Designing a minibinder against a YlbF family regulator

The target is a YlbF family regulator from Candidatus Glassbacteria.

Target sequence: MDVDSSARELGRLIAQTPEYKYYSQCAKDVDQDEETSRLLQNLKACEQEVMEAQKQGRDISEEMKAAYTRQLQEVQGKSMIKALIASQENYLKLMDKVNQRISEGIRDGAQSRIITNF

Starting binder sequence: SDEFDAIMRLRQQLDEVEDMIADGEPFDDVIAAFDALERRADELERAGISEQTVRIARELGIRPLRQNFIAANNQ

Predicted starting complex, target first:
Amino acid sequence: MDVDSSARELGRLIAQTPEYKYYSQCAKDVDQDEETSRLLQNLKACEQEVMEAQKQGRDISEEMKAAYTRQLQEVQGKSMIKALIASQENYLKLMDKVNQRISEGIRDGAQSRIITNF
Amino acid sequence: SDEFDAIMRLRQQLDEVEDMIADGEPFDDVIAAFDALERRADELERAGISEQTVRIARELGIRPLRQNFIAANNQ
Repeated sequence: MDVDSSARELGRLIAQTPEYKYYSQCAKDVDQDEETSRLLQNLKACEQEVMEAQKQGRDISEEMKAAYTRQLQEVQGKSMIKALIASQENYLKLMDKVNQRISEGIRDGAQSRIITNF
Repeated sequence: SDEFDAIMRLRQQLDEVEDMIADGEPFDDVIAAFDALERRADELERAGISEQTVRIARELGIRPLRQNFIAANNQ
């Protein structure tokens, strides 16, 4: 088994983990939920309006800041968003562990050759 | 406030990384830009910027875009 085939098999195993499946489902749920998707789009639109005003040297009104804060709080309070964020964090922890195991394997393989040479 | 401006600048930097990807910038340059975004997010948290605000930017912006970029560039 070569490195390429082993890497593809690892990818298939990662896709079958609870972490990947749950993250993938949470992302899909947010994308398919019109209310939640609209909240995220509204937040992004507000952010872009602020950034455009800053680029043009216009003042950011207290009303605009308050609108951004309200939309951010709505997004932060949405249970689907909380689930997505938590699932993303768990999936990234899995990937950190996978990377650590790969690094350990490289080290073990190189060390084994050195120790057992001859 | 200065805190609000700092968060908006982080969001602007993320948009700039999206532009780098769309423009086909080199893989290493895009990865370095993602690393810079993570360091900026860490700096904002240490500066006392709202933890939830930074967490939203990180987990809904920076990290998903990075994952998609790496996956798309796995040739």

All structures and outcomes here come from computed predictions, not from measurements of binding.

Variant 1. The starting binder, as the current lead, receives glutamate in place of Asp5 and alanine in place of Arg55. Asp5 makes no lasting contact, while Arg55 rests against target Ile85 and forms a salt bridge with target Glu89. The modelled interface is essentially unchanged, so the lead stays. Ala55 still touches Ile85, which suggests that the lost salt bridge contributes little.

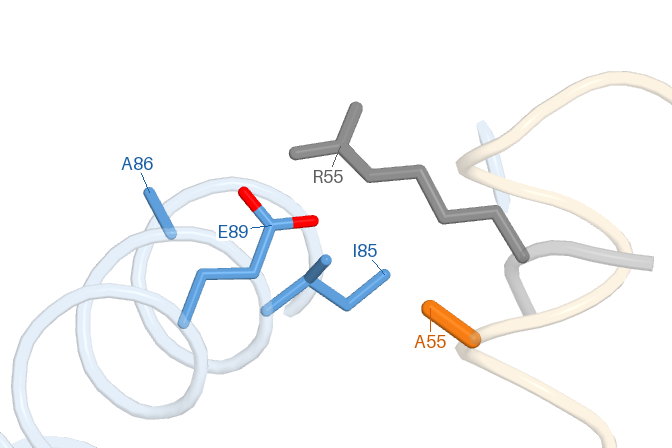
Alanine in place of binder Arg55 near target Ile85 and Glu89, with the old side chain gray, the new one orange and target residues blue. Throughout, dashed lines are the polar contacts of just the one model drawn; the text counts only contacts that most of the models share.

Variant 2. This variant has asparagine in place of Arg11, which pairs with target Glu47, and threonine in place of Gln52, which lies against target Gln76. Together they are predicted to weaken binding. The binder cannot be placed reliably, so its new contacts are unknown. Short, neutral asparagine probably cannot replace arginine's charge pairing, though either substitution could be responsible.

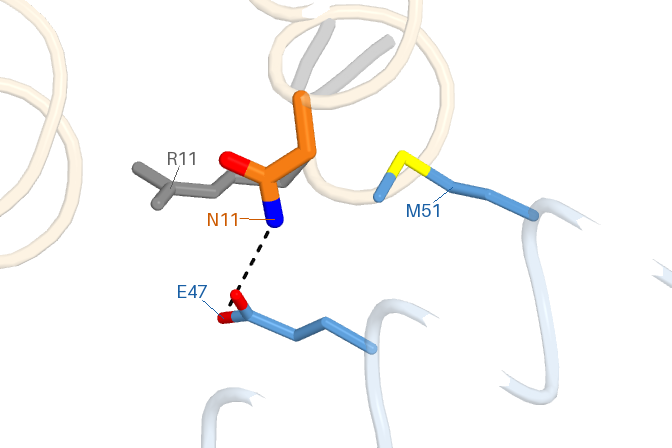
Asparagine in place of binder Arg11, near target Glu47 and Met51.

Variant 3. The binder takes tyrosine in place of Arg11, glutamate in place of Asp15, aspartate in place of Glu18 and leucine in place of Gln67. Arg11 bridges to target Glu47, while the other three only graze the target. The modelled interface deteriorates, and no dependable binding geometry emerges. Losing the positive charge opposite Glu47 is again a plausible cause.

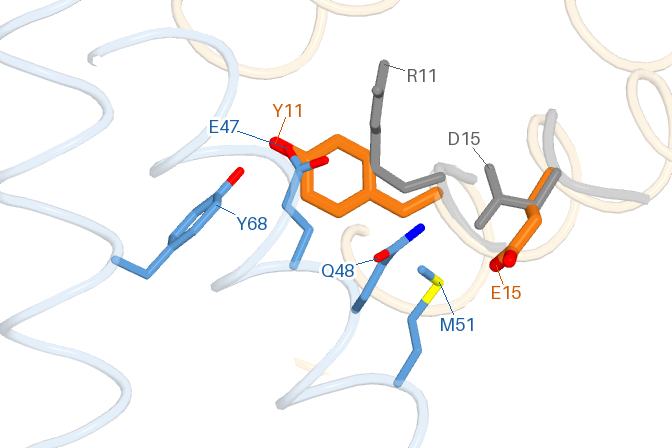
Tyrosine in place of binder Arg11 and glutamate in place of Asp15, laid onto the earlier pose near target Glu47, Gln48 and Met51.

Variant 4. Binder helix 3 receives lysine in place of Glu59 and phenylalanine in place of Leu60. Glu59 touches target Ile85 and the like-charged Glu89, and Leu60 meets target Leu84 and Ile85. Predicted binding weakens, with the binder's position left uncertain. Lysine should relieve the charge repulsion, so one or both new side chains may simply be too large here.

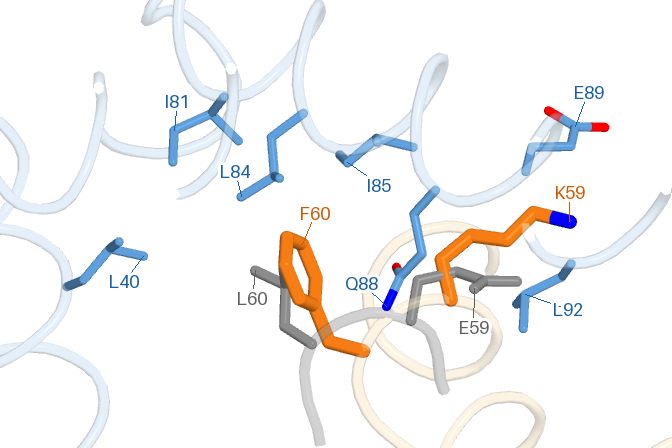
Lysine in place of binder Glu59 and phenylalanine in place of Leu60, near target Leu84, Ile85 and Glu89.

Variant 5. Here the substitutions are arginine in place of Glu59, beside target Ile85 and Glu89, and leucine in place of Asn68, which has no regular partner. The modelled interface deteriorates, and the complex is too uncertain to read contacts from. With variant 4, this suggests that a positive charge at binder position 59 is not enough to improve the fit.

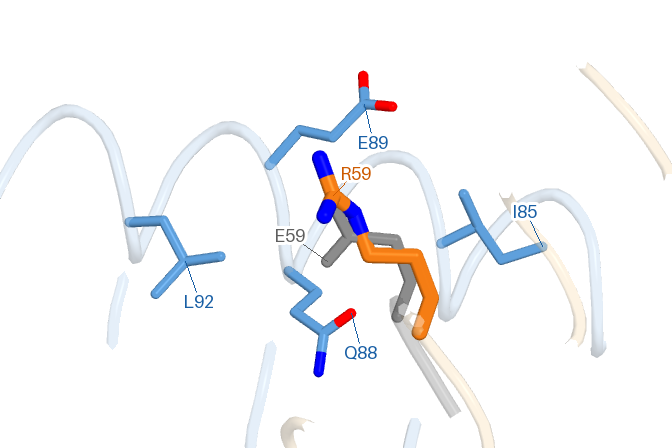
Arginine in place of binder Glu59, near target Ile85, Gln88 and Glu89.

Variant 6. The binder carries glutamate in place of Phe4, histidine in place of Arg11, asparagine in place of Arg55 and tryptophan in place of Gln67. Phe4 nestles among target Val50, Ile60, Lys65 and Tyr68, the arginines pair with target Glu47 and Glu89, and Gln67 is peripheral. The set is predicted to weaken binding. No trustworthy arrangement results, but putting a charge into Phe4's largely nonpolar site is one likely cost.

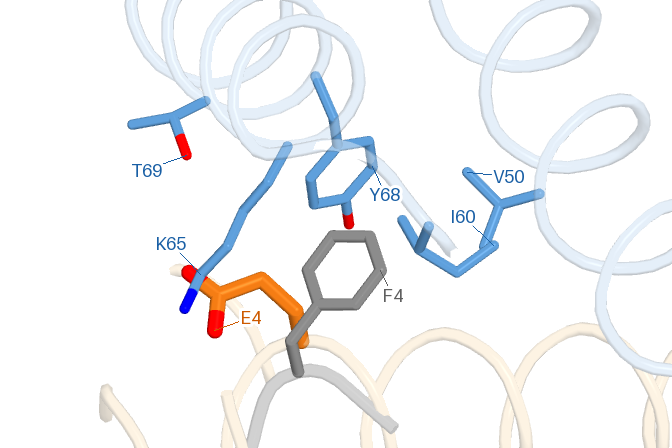
Glutamate in place of binder Phe4, laid onto the earlier pose near target Val50, Ile60, Lys65 and Tyr68.

Variant 7. Helix 3 takes leucine in place of Ile56 and glycine in place of Glu59. Ile56 contacts target Leu72, Gln76 and Ile85, and Glu59 adjoins target Ile85 and Glu89. The modelled interface improves greatly, and this becomes the current lead. Leu56 meets target Leu72, Val75 and Gln76, while the Gly59 backbone hydrogen-bonds to target Gln88. Binder Leu60 reaches target Leu40, and binder Thr53 leaves Leu72. Removing a repulsive side chain and moving the branch at position 56 outward may let the helix seat better, but the two effects cannot be separated.

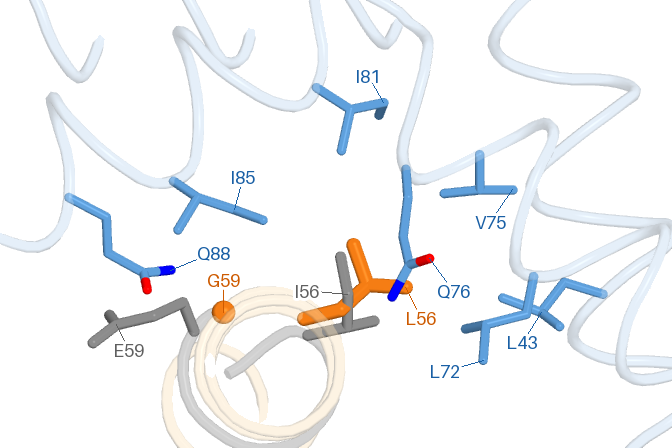
Leucine in place of binder Ile56 and glycine in place of Glu59, near target Leu72, Val75, Gln76 and Gln88.

Variant 8. The substitutions are histidine in place of Gln52, glutamine in place of Thr53, tyrosine in place of Leu56 and aspartate in place of Pro64. Gln52 and Thr53 hydrogen-bond to target Gln76, Leu56 sits against target Leu72, Val75 and Gln76, and Pro64 skims target Gln88. Predicted binding weakens sharply. His52 keeps a backbone hydrogen bond to Gln76, but Gln53 trades its bond for contact with Leu72, and Tyr56 lies against target Leu43 and Leu72. The ring may be too large for leucine's niche.

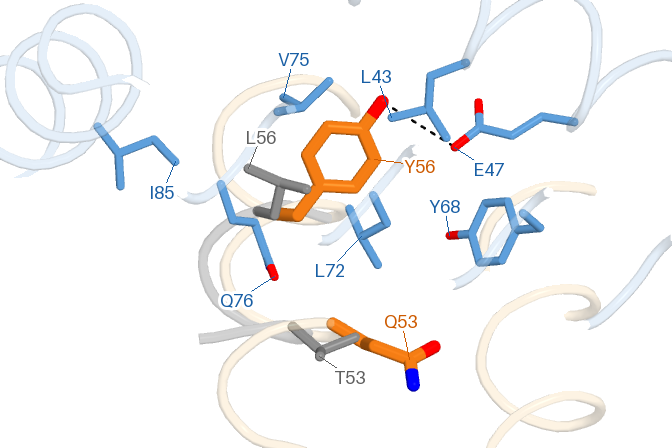
Tyrosine in place of binder Leu56 and glutamine in place of Thr53, near target Leu43, Leu72, Val75 and Gln76.

Variant 9. Helix 1 receives tyrosine in place of Phe4, which touches target Val50, Ile60, Lys65 and Tyr68, and lysine in place of Arg11, the partner of target Glu47. The modelled interface deteriorates. Lys11 preserves the salt bridge and touches target Met51, whereas Tyr4 loses Val50 and Ile60. The added hydroxyl may suit that nonpolar patch poorly, although lysine could share the blame.

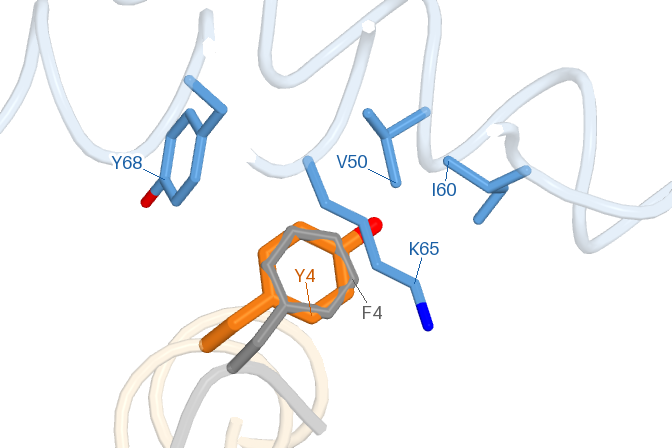
Tyrosine in place of binder Phe4, near target Val50, Ile60, Lys65 and Tyr68.

Variant 10. This variant has serine in place of Arg11, tyrosine in place of Asp15, glutamate in place of Arg58 and isoleucine in place of Pro64. Arg11 and Asp15 form salt bridges with target Glu47 and Lys55, and the other two brush target Gln88. The combination is predicted to weaken binding considerably. Ser11 and Tyr15 hydrogen-bond to Glu47, and Ile64 meets target Tyr23, Tyr91 and Leu92. These gains apparently cannot offset losing both salt bridges and the bond from binder Gly59 to Gln88.

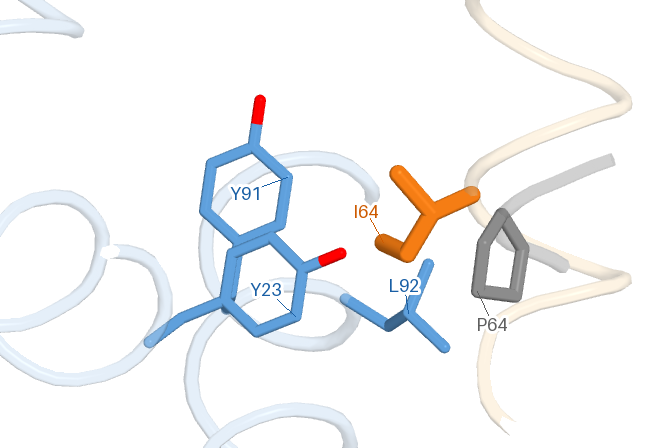
Isoleucine in place of binder Pro64, with the old binder laid onto the new pose near target Tyr23, Tyr91 and Leu92.

Variant 11. The binder takes serine in place of Asp15, aspartate in place of Glu16, glutamate in place of Gln52 and methionine in place of Gln67. Asp15 pairs with target Lys55, Glu16 has no partner, and Gln52 and Gln67 hydrogen-bond to target Gln76 and Tyr23 respectively. Predicted binding stays about level, and the lead is retained. Ser15 touches target Met51, Glu52 stays against Gln76, and Met67 lies on target Tyr23 and Tyr91. New nonpolar contact may balance the lost polar bonds.

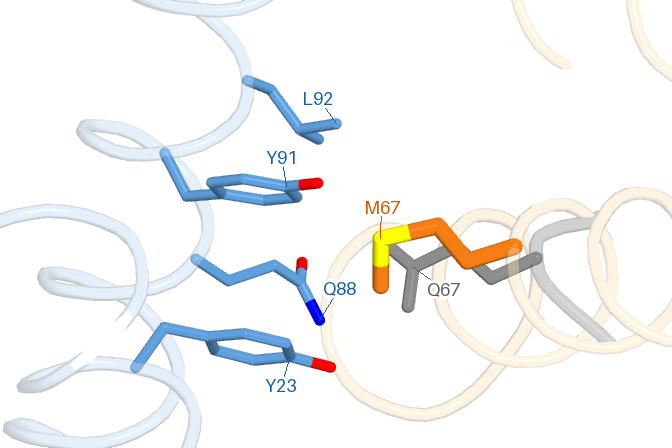
Methionine in place of binder Gln67, near target Tyr23, Tyr91 and Leu92.

Variant 12. The lead receives phenylalanine in place of Ile7, asparagine in place of Arg11, valine in place of Leu56 and serine in place of Gly59. On the target, Ile7 grazes Tyr68, Arg11 pairs with Glu47, Leu56 touches Leu72, Val75 and Gln76, and Gly59 bonds to Gln88. The modelled interface deteriorates markedly. Phe7 and Ser59 add contacts, but Asn11 loses the salt bridge and Val56 misses Val75. Shortening these two side chains probably outweighs the additions.

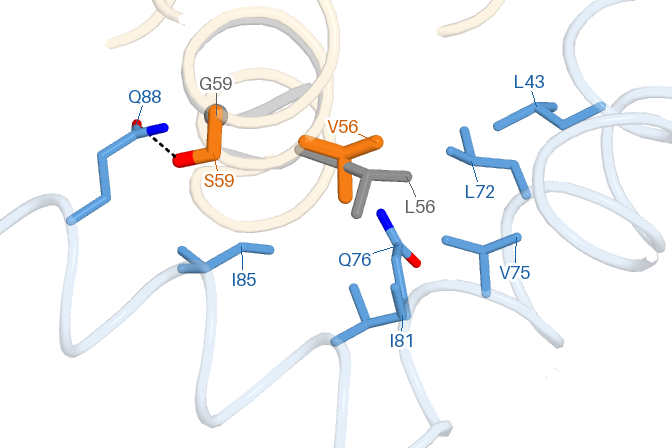
Valine in place of binder Leu56 and serine in place of Gly59, near target Val75, Ile85 and Gln88.

Variant 13. This variant combines leucine in place of Met8, serine in place of Asp15, glutamate in place of Gln52 and methionine in place of Gln67. Met8 touches target Val50 and Tyr68, and the others make polar bonds to target Lys55, Gln76 and Tyr23 respectively. There is little change in predicted binding, so nothing is carried forward. Leu8 keeps only Val50, while Met67 spreads over target Tyr23, Tyr91 and Leu92. Comparison with variant 11 suggests that position 8 tolerates leucine.

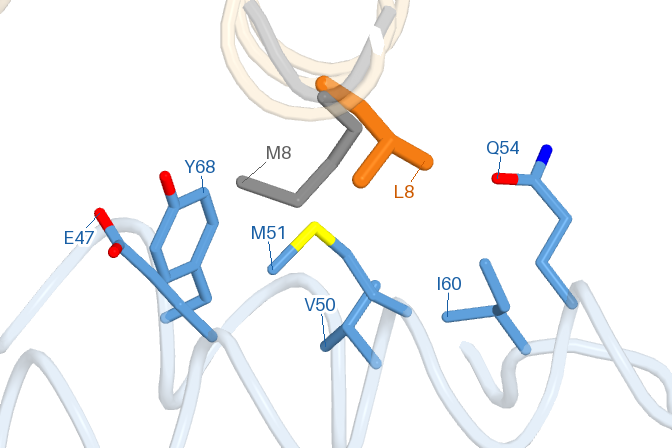
Leucine in place of binder Met8, near target Val50 and Tyr68.

Variant 14. The substitutions are leucine in place of Met8, asparagine in place of Gln52, valine in place of Leu56 and tyrosine in place of Gln67. On the target, Met8 meets Val50 and Tyr68, Leu56 meets Leu72, Val75 and Gln76, and the glutamines bond to Gln76 and Tyr23. The modelled interface deteriorates. Leu8 touches target Val50 and Gln54, both glutamine hydrogen bonds disappear, and Val56 again falls short of Val75. Valine is a reasonable suspect, though it is not isolated.

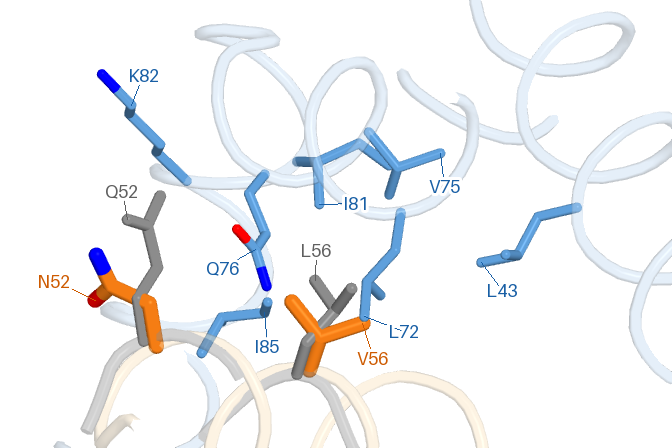
Valine in place of binder Leu56 and asparagine in place of Gln52, near target Leu72, Val75 and Gln76.

Variant 15. The binder takes phenylalanine in place of Met8, proline in place of Glu51, glutamate in place of Gln52 and isoleucine in place of Ala57. Met8 touches target Val50 and Tyr68, Gln52 bonds to the backbone of target Gln76, and the other two lack regular partners. The set is predicted to strengthen binding and becomes the current lead. Phe8 covers target Val50, Met51 and Ile60, a nonpolar surface that plausibly suits a broad ring. Binder Asp15 exchanges its salt bridge for contact with Met51, and Glu52 only skims Gln76. Pro51 and Ile57 stay off the target but might influence how helix 3 sits.

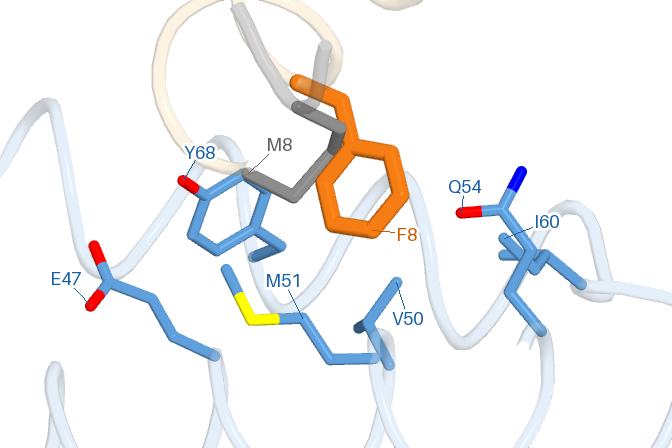
Phenylalanine in place of binder Met8, near target Val50, Met51 and Ile60.

Variant 16. This variant has valine in place of Phe4, isoleucine in place of both Leu60 and Arg63, and arginine in place of Gln67. On the target, Phe4 contacts Lys65 and Tyr68, Leu60 meets Ile81, Arg63 bonds to Gln88 and lies along Leu92, and Gln67 brushes Tyr23 and Leu92. Predicted binding weakens. Val4 loses Tyr68, binder Ile60 and Arg67 make only glancing contact, and Ile63 keeps its neighbours without the hydrogen bond. Reduced reach on both helices is a likely explanation.

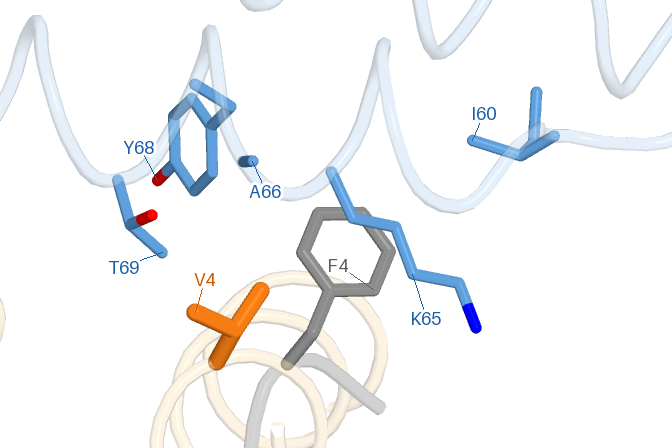
Valine in place of binder Phe4, near target Lys65 and Tyr68.

Variant 17. The lead receives methionine in place of Phe8, isoleucine in place of Val54, methionine in place of Gln67 and threonine in place of Ile70. Phe8 covers target Val50, Met51 and Ile60, Gln67 grazes target Tyr23 and Leu92, and the others make no lasting contact. The modelled interface holds roughly steady, and the lead stays. Met8 touches target Val50, Gln54 and Tyr68, and Met67 meets target Tyr23, Tyr91 and Leu92. Either the ring at position 8 matters little, or the other substitutions compensate.

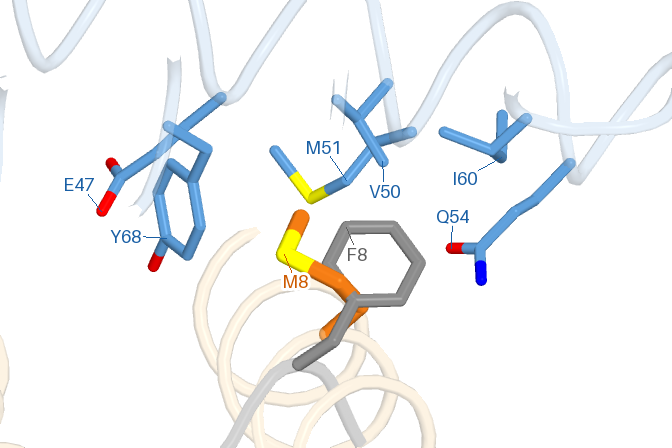
Methionine in place of binder Phe8, near target Val50, Met51, Gln54 and Tyr68.

Variant 18. The binder carries methionine in place of Phe8, alanine in place of Glu18, isoleucine in place of Leu56 and valine in place of Gln67. Phe8 lies on target Val50, Met51 and Ile60, Leu56 meets target Val75, Gln76 and Ile85, and the others make little or no contact. The modelled interface deteriorates severely. Met8 touches target Val50 and Tyr68, and hydrogen bonds from binder Gln12 and Arg63 to target Gln54 and Gln88 vanish. Ile56 keeps leucine's partners, so the contacts do not fully explain the drop. Its branch near the backbone may shift the helix.

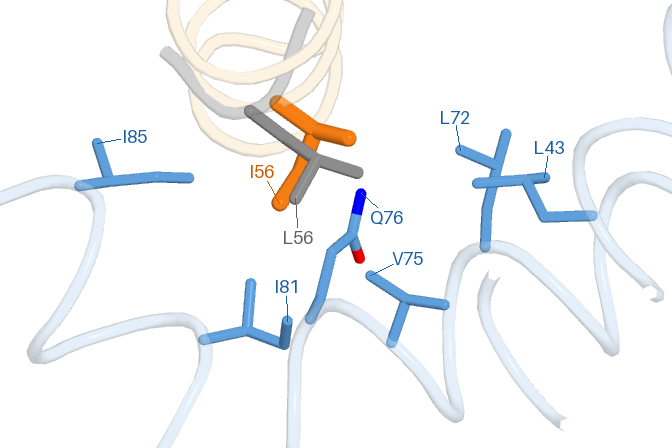
Isoleucine in place of binder Leu56, near target Val75, Gln76 and Ile85.

The best design overall is variant 15, whose confidently modelled interface is greatly improved over the start. It carries Leu56 and Gly59 from variant 7, together with Phe8, Pro51, Glu52 and Ile57.

Final binder sequence: SDEFDAIFRLRQQLDEVEDMIADGEPFDDVIAAFDALERRADELERAGISPETVRLIRGLGIRPLRQNFIAANNQ

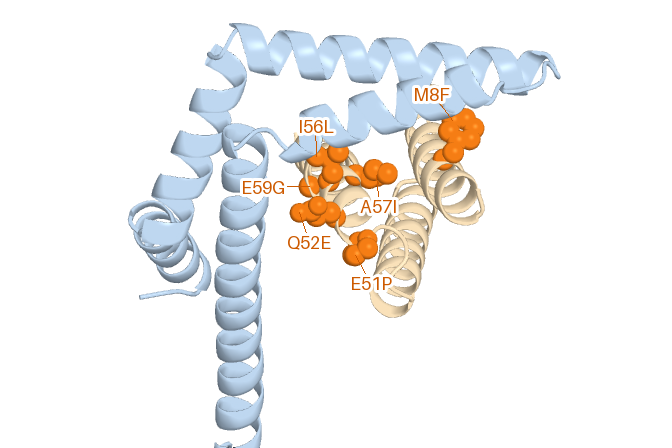
The final complex, with the target pale blue, the binder pale orange and side chains that differ from the start as orange spheres.

The predictions favor a binder that engages this target through helices 1 and 3, though every preference is inferred from substitutions made in groups. On helix 1, they favor phenylalanine at position 4 against target Lys65 and Tyr68, a hydrophobic residue such as phenylalanine or methionine at position 8 over target Val50, and arginine at position 11 opposite target Glu47.

On helix 3, they favor leucine at position 56 beside target Val75 and Gln76, glycine at 59 with its backbone bonded to target Gln88, leucine at 60 against target Ile81, and arginine at 63 along target Gln88 and Leu92. Binder positions 15, 52, 55 and 67 accept some variation. The substitutions to avoid are smaller or more polar residues at position 4, any of the tested replacements for Arg11, beta-branched residues or tyrosine at 56, and long charged side chains at 59. Extra contacts at the rim are not predicted to make up for losses at these positions.